The target is a bacterial DUF3224 domain-containing protein.

Target sequence: MEVRGEFEISMKPAEPGDETFGDLILDKKYHGALTAVSRGRMLAFRTETEGSAGYTAMEQVSGTLDGRKGSFVLLHHGLMKAGTPVEWGVTVVPDSGTEELAGLSGEMQIFPVDGRHEYVLRYTIEP

Starting nanobody, numbered sequentially along the chain: QVQLVESGGGLVQPGGSLRLSCAASRSLLEFLLVGWYRQAPGKERESVASHFFWGPPDYADSVKGRFTISRDNAKNTVYLQMNSLKPEDTAVYYCTTIDILSFERSWGQGTQVTVSS

The predicted pose of the binder on its target:
Amino acid sequence: MEVRGEFEISMKPAEPGDETFGDLILDKKYHGALTAVSRGRMLAFRTETEGSAGYTAMEQVSGTLDGRKGSFVLLHHGLMKAGTPVEWGVTVVPDSGTEELAGLSGEMQIFPVDGRHEYVLRYTIEP
Amino acid sequence: QVQLVESGGGLVQPGGSLRLSCAASRSLLEFLLVGWYRQAPGKERESVASHFFWGPPDYADSVKGRFTISRDNAKNTVYLQMNSLKPEDTAVYYCTTIDILSFERSWGQGTQVTVSS
Repeated sequence: MEVRGEFEISMKPAEPGDETFGDLILDKKYHGALTAVSRGRMLAFRTETEGSAGYTAMEQVSGTLDGRKGSFVLLHHGLMKAGTPVEWGVTVVPDSGTEELAGLSGEMQIFPVDGRHEYVLRYTIEP
Repeated sequence: QVQLVESGGGLVQPGGSLRLSCAASRSLLEFLLVGWYRQAPGKERESVASHFFWGPPDYADSVKGRFTISRDNAKNTVYLQMNSLKPEDTAVYYCTTIDILSFERSWGQGTQVTVSS
């Protein structure tokens, strides 16, 4: 299954205290085949080289996917070298699906389009 | 495809100051990194200043102590305060951002800074 839509996002730093790691709280509102809200937390690290950094995030999504109600978790990761992405992915955490989303697996792609973020979610649900 | 519009460039004498502005079409909180690059005639584009959304800013050695990057999240604007300007600072200055979610880099069209006697 492949579904598309958009999301709105709000980001803010977590409470200050450690300048070594970036620590962000993420809130999203998904529209389209995935109609949901989410909250996530990102941990990031930068190096002394401009544009070289890495991050990981966990994002819990709650709502409906193609009419199936439940929740699931997305794992985000990314690595950048001197301003160029060298690795990036967003994956459903195994067995994180609840209710009608039990058995959900998949991957998400995210695209910035004209001041908004669009997603493509490719997923399967095993009995 | 964030739109970035630079302004504040111009002609200034050595020792003078300029403040560059970069207005973004999206919230600055959506960017992992904001920054300024410059390109002098006959040279490659080089980083001048950058700021991840956490920690201290980074500066090229040639501008440390003279240039300050800052931001105003309410106005979606990034600034570069340039003091004690030198002829070697003459370049086109470009605003840049990296989207935190997609890692896509965006560039402004640039603003000319000329430091001349």

All structures and all effects of sequence changes are inferred from computation, not measured.

## Variant 1: L101E

L101E, in CDR3, is predicted to be neutral. The leucine lies against target F7, I9, M11 and H117. Glutamate gives up M11 and a backbone hydrogen bond to target W88, but reaches I110 and forms a salt bridge with K28. Gains and losses seem to cancel, and the starting design remains the running best.

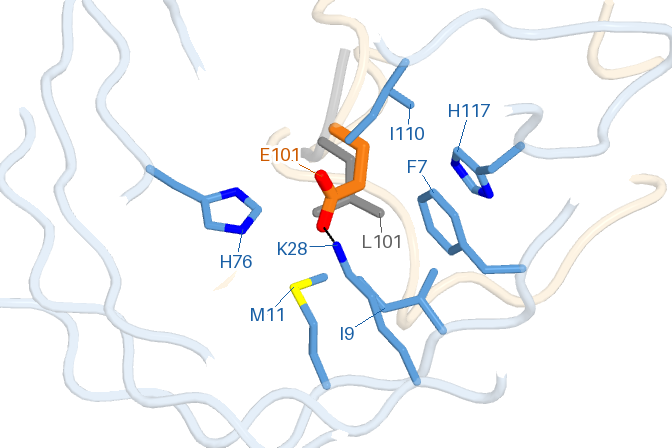
L101E among target F7, I9, M11, K28, I110 and H117, with the old side chain gray, the new one orange and target residues blue. Here and below, any dashes link polar atoms that lie close in one sampled model; the text counts only contacts that most of the models share.

## Variant 2: L32Y+S50E

The calculation disfavors L32Y+S50E, and neither substitution is kept. L32 in CDR1 only grazes target M80, while S50 in CDR2 rests against target E50. The variant cannot be placed reliably, so its contacts are unknown. Repulsion between the two glutamates is plausible, though the larger tyrosine could also be responsible.

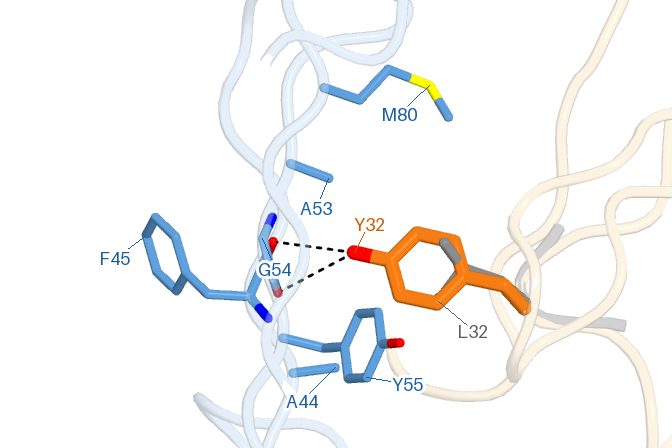
L32Y near target A44, F45, A53, Y55 and M80.

## Variant 3: L29W+F103M

L29W+F103M is a far better predicted binder and becomes the running best. In CDR1, L29 hardly reaches target M11, whereas the broad tryptophan ring covers both M11 and P13. In CDR3, methionine meets the same target residues as phenylalanine: Y55, G78, L79, M80, P85 and W88. The backbone of binder I100 also gains a hydrogen bond to target Y55. Added nonpolar contact at 29 and a more adaptable fit at 103 could both contribute, but their shares cannot be separated.

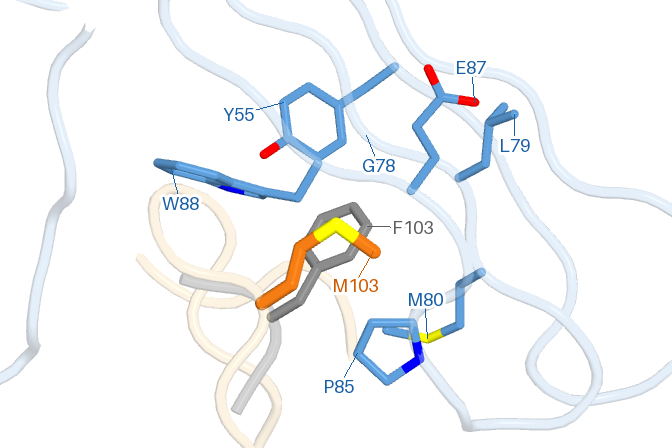
F103M against target Y55, G78, L79, M80, P85 and W88.

## Variant 4: F53T+D58Y+I100L

F53T+D58Y+I100L is predicted to be strongly deleterious and is dropped. In CDR2, F53 spans target G22, L24 and A44, while threonine merely brushes L24. D58Y exchanges a salt bridge with target R46 for contact with E50. Leucine at 100 keeps the contacts with target M11 and M42, but the backbone hydrogen bond to Y55 disappears. Each substitution removes something, so none can be blamed alone.

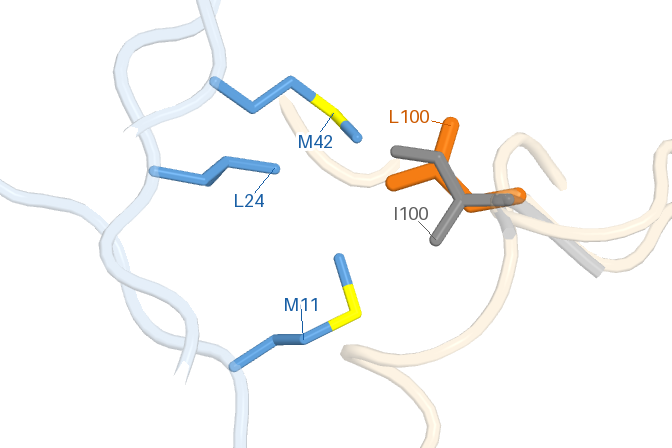
I100L beside target M11, L24 and M42.

## Variant 5: M103L

M103L is predicted to be tolerated, with no gain, so methionine stays. Leucine still touches target Y55, M80, P85 and W88 but lets go of G78 and L79, and binder L32 loses target M80. The site apparently accepts another aliphatic side chain of similar size without needing every contact.

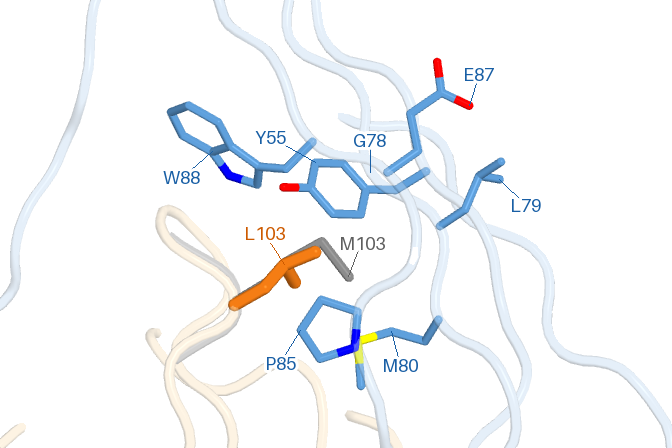
M103L with target Y55, G78, L79, M80, P85 and W88.

## Variant 6: L101E

L101E, now made alongside W29 and M103, is favored by the calculation and joins the running best. Here leucine contacts target F7, I9, I110 and H117. Glutamate keeps all of these, adds M11 and pairs with K28, at the cost of the backbone hydrogen bond to W88. Its methylenes suit the nonpolar surface, and its carboxylate suits the lysine. The salt bridge also forms in variant 1, so the difference probably lies in the surrounding fit: this time M11 contact is gained rather than lost.

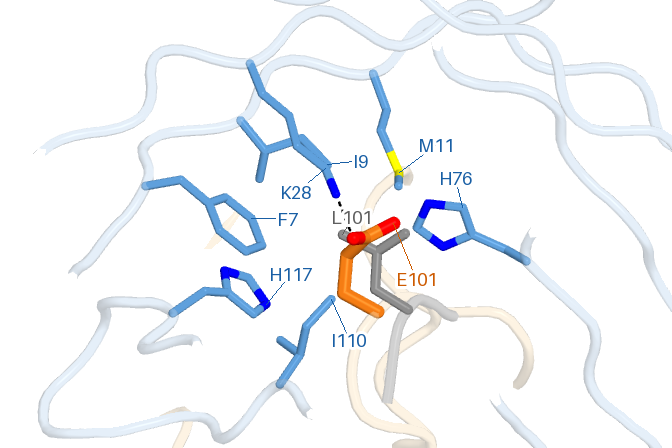
L101E among target F7, I9, M11, K28, I110 and H117.

## Variant 7: S102D

S102D is predicted to be neutral and is not carried forward. This CDR3 serine sits against target I110 and P112 and makes a backbone hydrogen bond to W88. Aspartate adds contact with F111 but loses that bond, and the backbone link between binder Q1 and target P112 goes too. The new charge finds no partner, which may be why it brings no benefit.

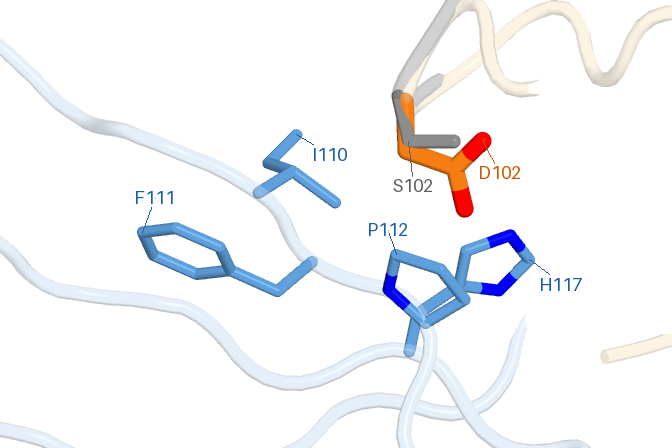
S102D beside target I110, F111, P112 and H117.

## Variant 8: I98Q

I98Q gives a much poorer predicted binder, so isoleucine is retained. From CDR3, I98 presses against target M80 and P85, both nonpolar. Glutamine keeps M80 and hydrogen bonds to the backbone of G83, but leaves P85. Binder F52 and F53 also lose target G51 and M42, respectively. The new hydrogen bond seems poor compensation for lost hydrophobic packing and the cost of desolvating an amide.

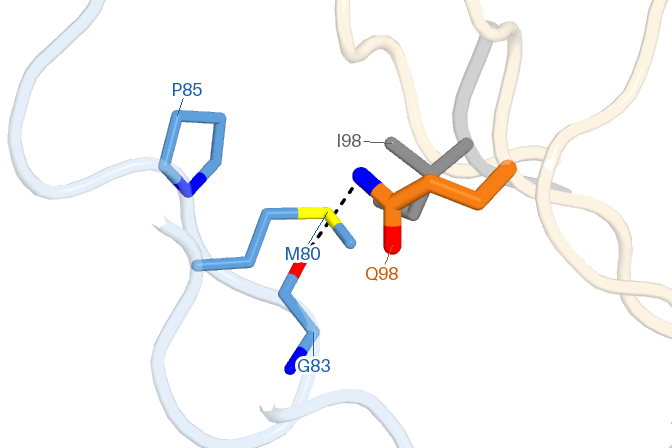
I98Q with target M80, G83 and P85.

## Variant 9: R26I+F52I+F53V

R26I+F52I+F53V is strongly disfavored by the calculation, and the running best stands. Isoleucine at 26 in CDR1 stays on target G115 but cannot make the arginine's hydrogen bond to H117. In CDR2, F52I keeps target G51 and M80 while losing R46 and A53. F53V abandons target G22 and M42 and only skims L24. The branched side chains appear too short to replace the rings, although the change at 26 may share the blame.

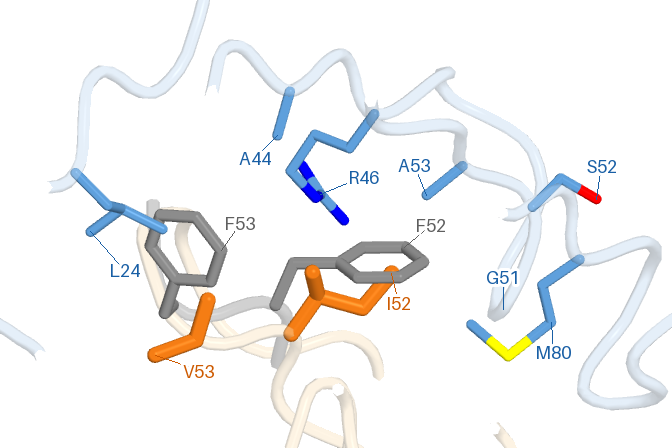
F52I and F53V near target L24, A44, R46, G51, A53 and M80.

## Variant 10: R26G+L33R+I100T

R26G+L33R+I100T is predicted to be advantageous, and all three substitutions enter the running best. In CDR1, the long arginine at 33 settles against target M80, which leucine scarcely reaches. Glycine at 26 forfeits the hydrogen bond to target H117, suggesting that this bond is dispensable. Threonine at 100 trades contact with target M11 for Y55, keeping M42 and the backbone hydrogen bond. Binder E101 loses some packing but retains its salt bridge. With such mixed changes, the contacts do not single out a cause.

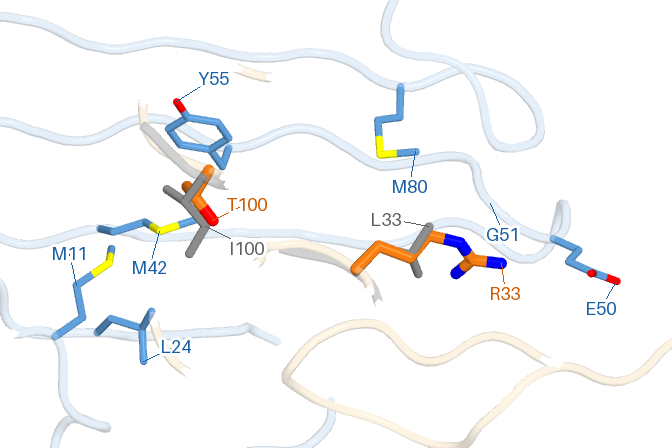
I100T and L33R with target M11, L24, M42, E50, Y55 and M80.

## Variant 11: F53Y+T100I

F53Y+T100I is a poorer predicted binder and is set aside. Tyrosine keeps the ring's contacts with target G22, L24 and M42 and adds a hydrogen bond to the G22 backbone, while isoleucine regains target M11. Elsewhere, binder E30 loses target M11 and binder D99 loses packing against target H117. The substituted positions themselves only gain contacts, so these do not readily explain the decline.

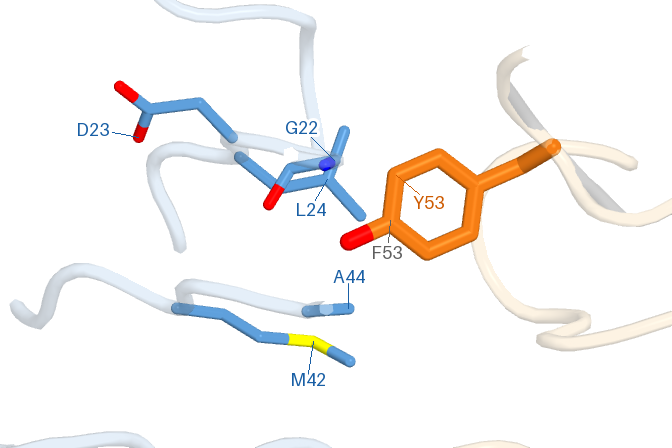
F53Y beside target G22, D23, L24, M42 and A44.

## Variant 12: E30R+F52R

E30R+F52R is predicted to be severely damaging and is not kept. In the running best, E30 in CDR1 lies along target I9 and M11, and F52 contacts target R46, G51, A53 and M80. No dependable arrangement emerges for the variant. An arginine at 52 would bring positive charge close to target R46, a plausible penalty, but the charge reversal at 30 may matter as well.

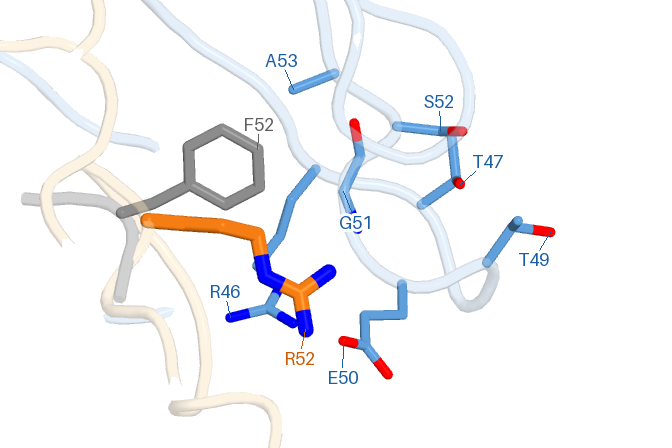
F52R, with the variant laid onto the earlier design's pose, near target R46, E50, G51 and A53.

## Variant 13: E30R+D58N+T100R

The calculation strongly disfavors E30R+D58N+T100R, leaving the running best unchanged. The variant's placement is again uncertain, so only the old contacts offer clues. Asparagine at 58 cannot form the salt bridge to target R46, and arginine may be too large for the space T100 occupies by target M42 and Y55. E30R is shared with variant 12 but is not tested alone.

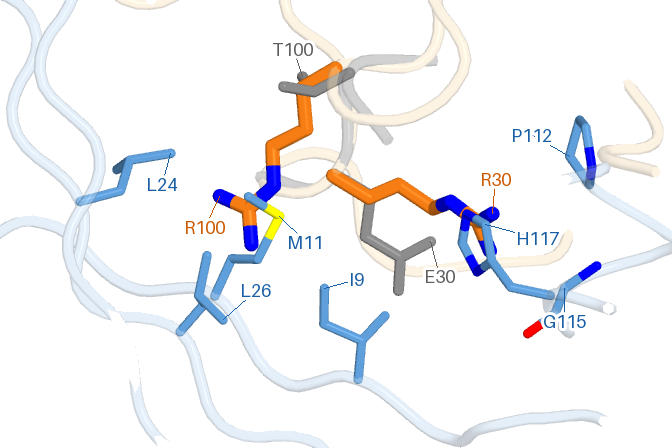
T100R and E30R, with the variant laid onto the earlier design's pose, near target I9, M11, L24, L26, P112 and H117.

## Variant 14: W29L+T100I+M103F

W29L+T100I+M103F, which restores three starting residues, is a far poorer predicted binder and is discarded. W29 covers target M11, P13 and L24, whereas leucine makes no lasting contact. Isoleucine at 100 touches only target M11, losing M42 and the hydrogen bond to Y55. Phenylalanine at 103 actually adds target L79 and M80. Binder E30 and L32 also lose contacts, which suggests a loosened CDR1. The result agrees with variant 3, again without isolating one substitution.

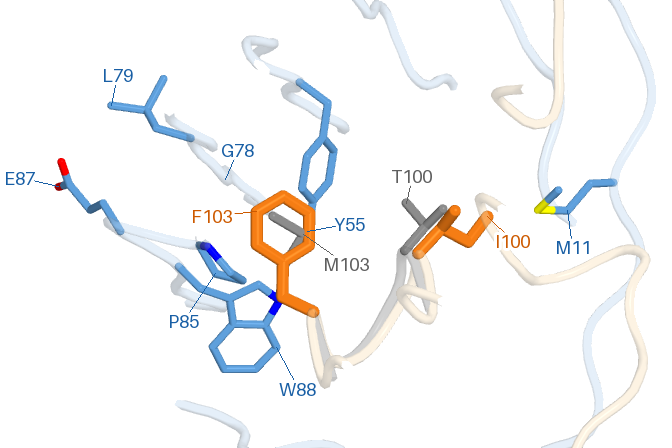
M103F and T100I with target M11, Y55, G78, L79, P85 and W88.

## Variant 15: M103V

M103V is predicted to be highly deleterious, so methionine remains. Valine still touches target Y55, P85 and W88 but misses G78, and binder E30 and R33 lose target M11 and M80, respectively. Losing G78 is unlikely to be the whole explanation, because the tolerated leucine of variant 5 loses it too. More probably, the short, beta-branched valine fills the site poorly and alters how the loops sit.

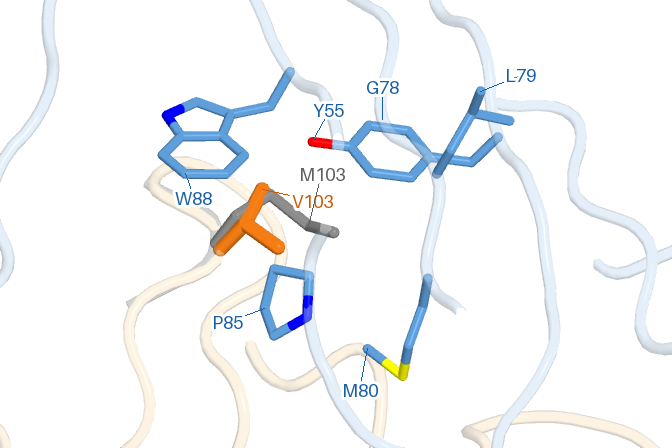
M103V against target Y55, G78, L79, M80, P85 and W88.

## Variant 16: L32H

L32H is heavily disfavored by the calculation and is not adopted. Leucine rests on target M80, while histidine finds no stable partner on the target. Binder R33 also leaves M80, and binder F52 leaves target G51. A polar ring seems ill suited to this spot beside a methionine. That would fit the tyrosine of variant 2, although it comes with a second substitution.

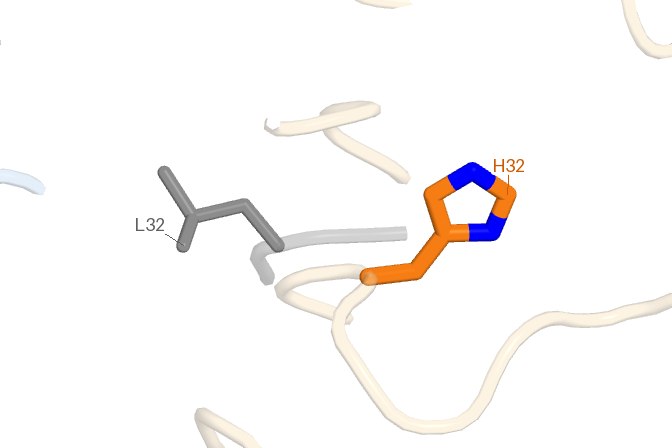
L32H, with the old binder laid onto the new pose.

## The final design

The best design overall is variant 10, a far better predicted binder than the start. It carries R26G+L29W+L33R+I100T+L101E+F103M, and its interface is modelled with confidence.

Final sequence: QVQLVESGGGLVQPGGSLRLSCAASGSLWEFLRVGWYRQAPGKERESVASHFFWGPPDYADSVKGRFTISRDNAKNTVYLQMNSLKPEDTAVYYCTTIDTESMERSWGQGTQVTVSS

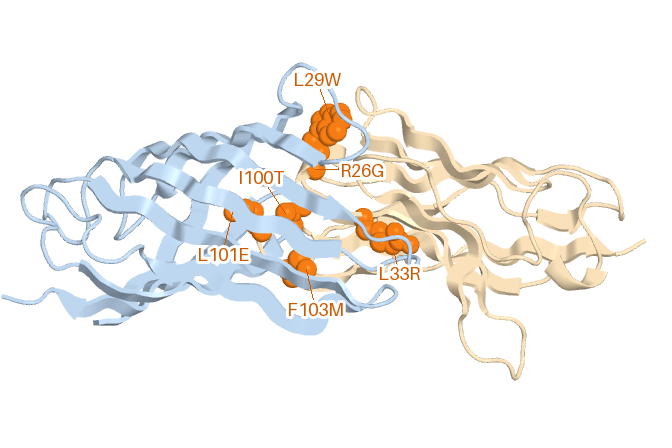
The whole final complex, with the target pale blue, the binder pale orange and the side chains that differ from the start as orange spheres.

## What this target wants

The predictions favor a largely nonpolar interface built from all three CDRs. The clearest evidence, from single substitutions, concerns the target patch of Y55, M80, P85 and W88. It prefers leucine at binder position 32, isoleucine at 98, and methionine or leucine at 103. Polar replacements at 32 or 98 and a short valine at 103 are best avoided.

Combined substitutions point, less directly, to large aromatic side chains: binder W29 over target M11 and P13, F52 against target R46 and A53, and F53 against target G22, L24 and M42. Binder W54 makes broad contact nearby but is untested. The best design has a compact threonine at 100, its backbone hydrogen bonded to target Y55.

Charge is favored where it has a partner. Binder E101 pairs with target K28, a benefit that appears only after W29 and M103 are in place, and binder D58 pairs with target R46. Combinations that shrink the aromatic residues, remove the D58 charge, or put arginine at 30, 52 or 100 are all disfavored. Extra hydrogen bonds do not guarantee a gain, so the predictions favor preserving the hydrophobic fit before adding polar contacts.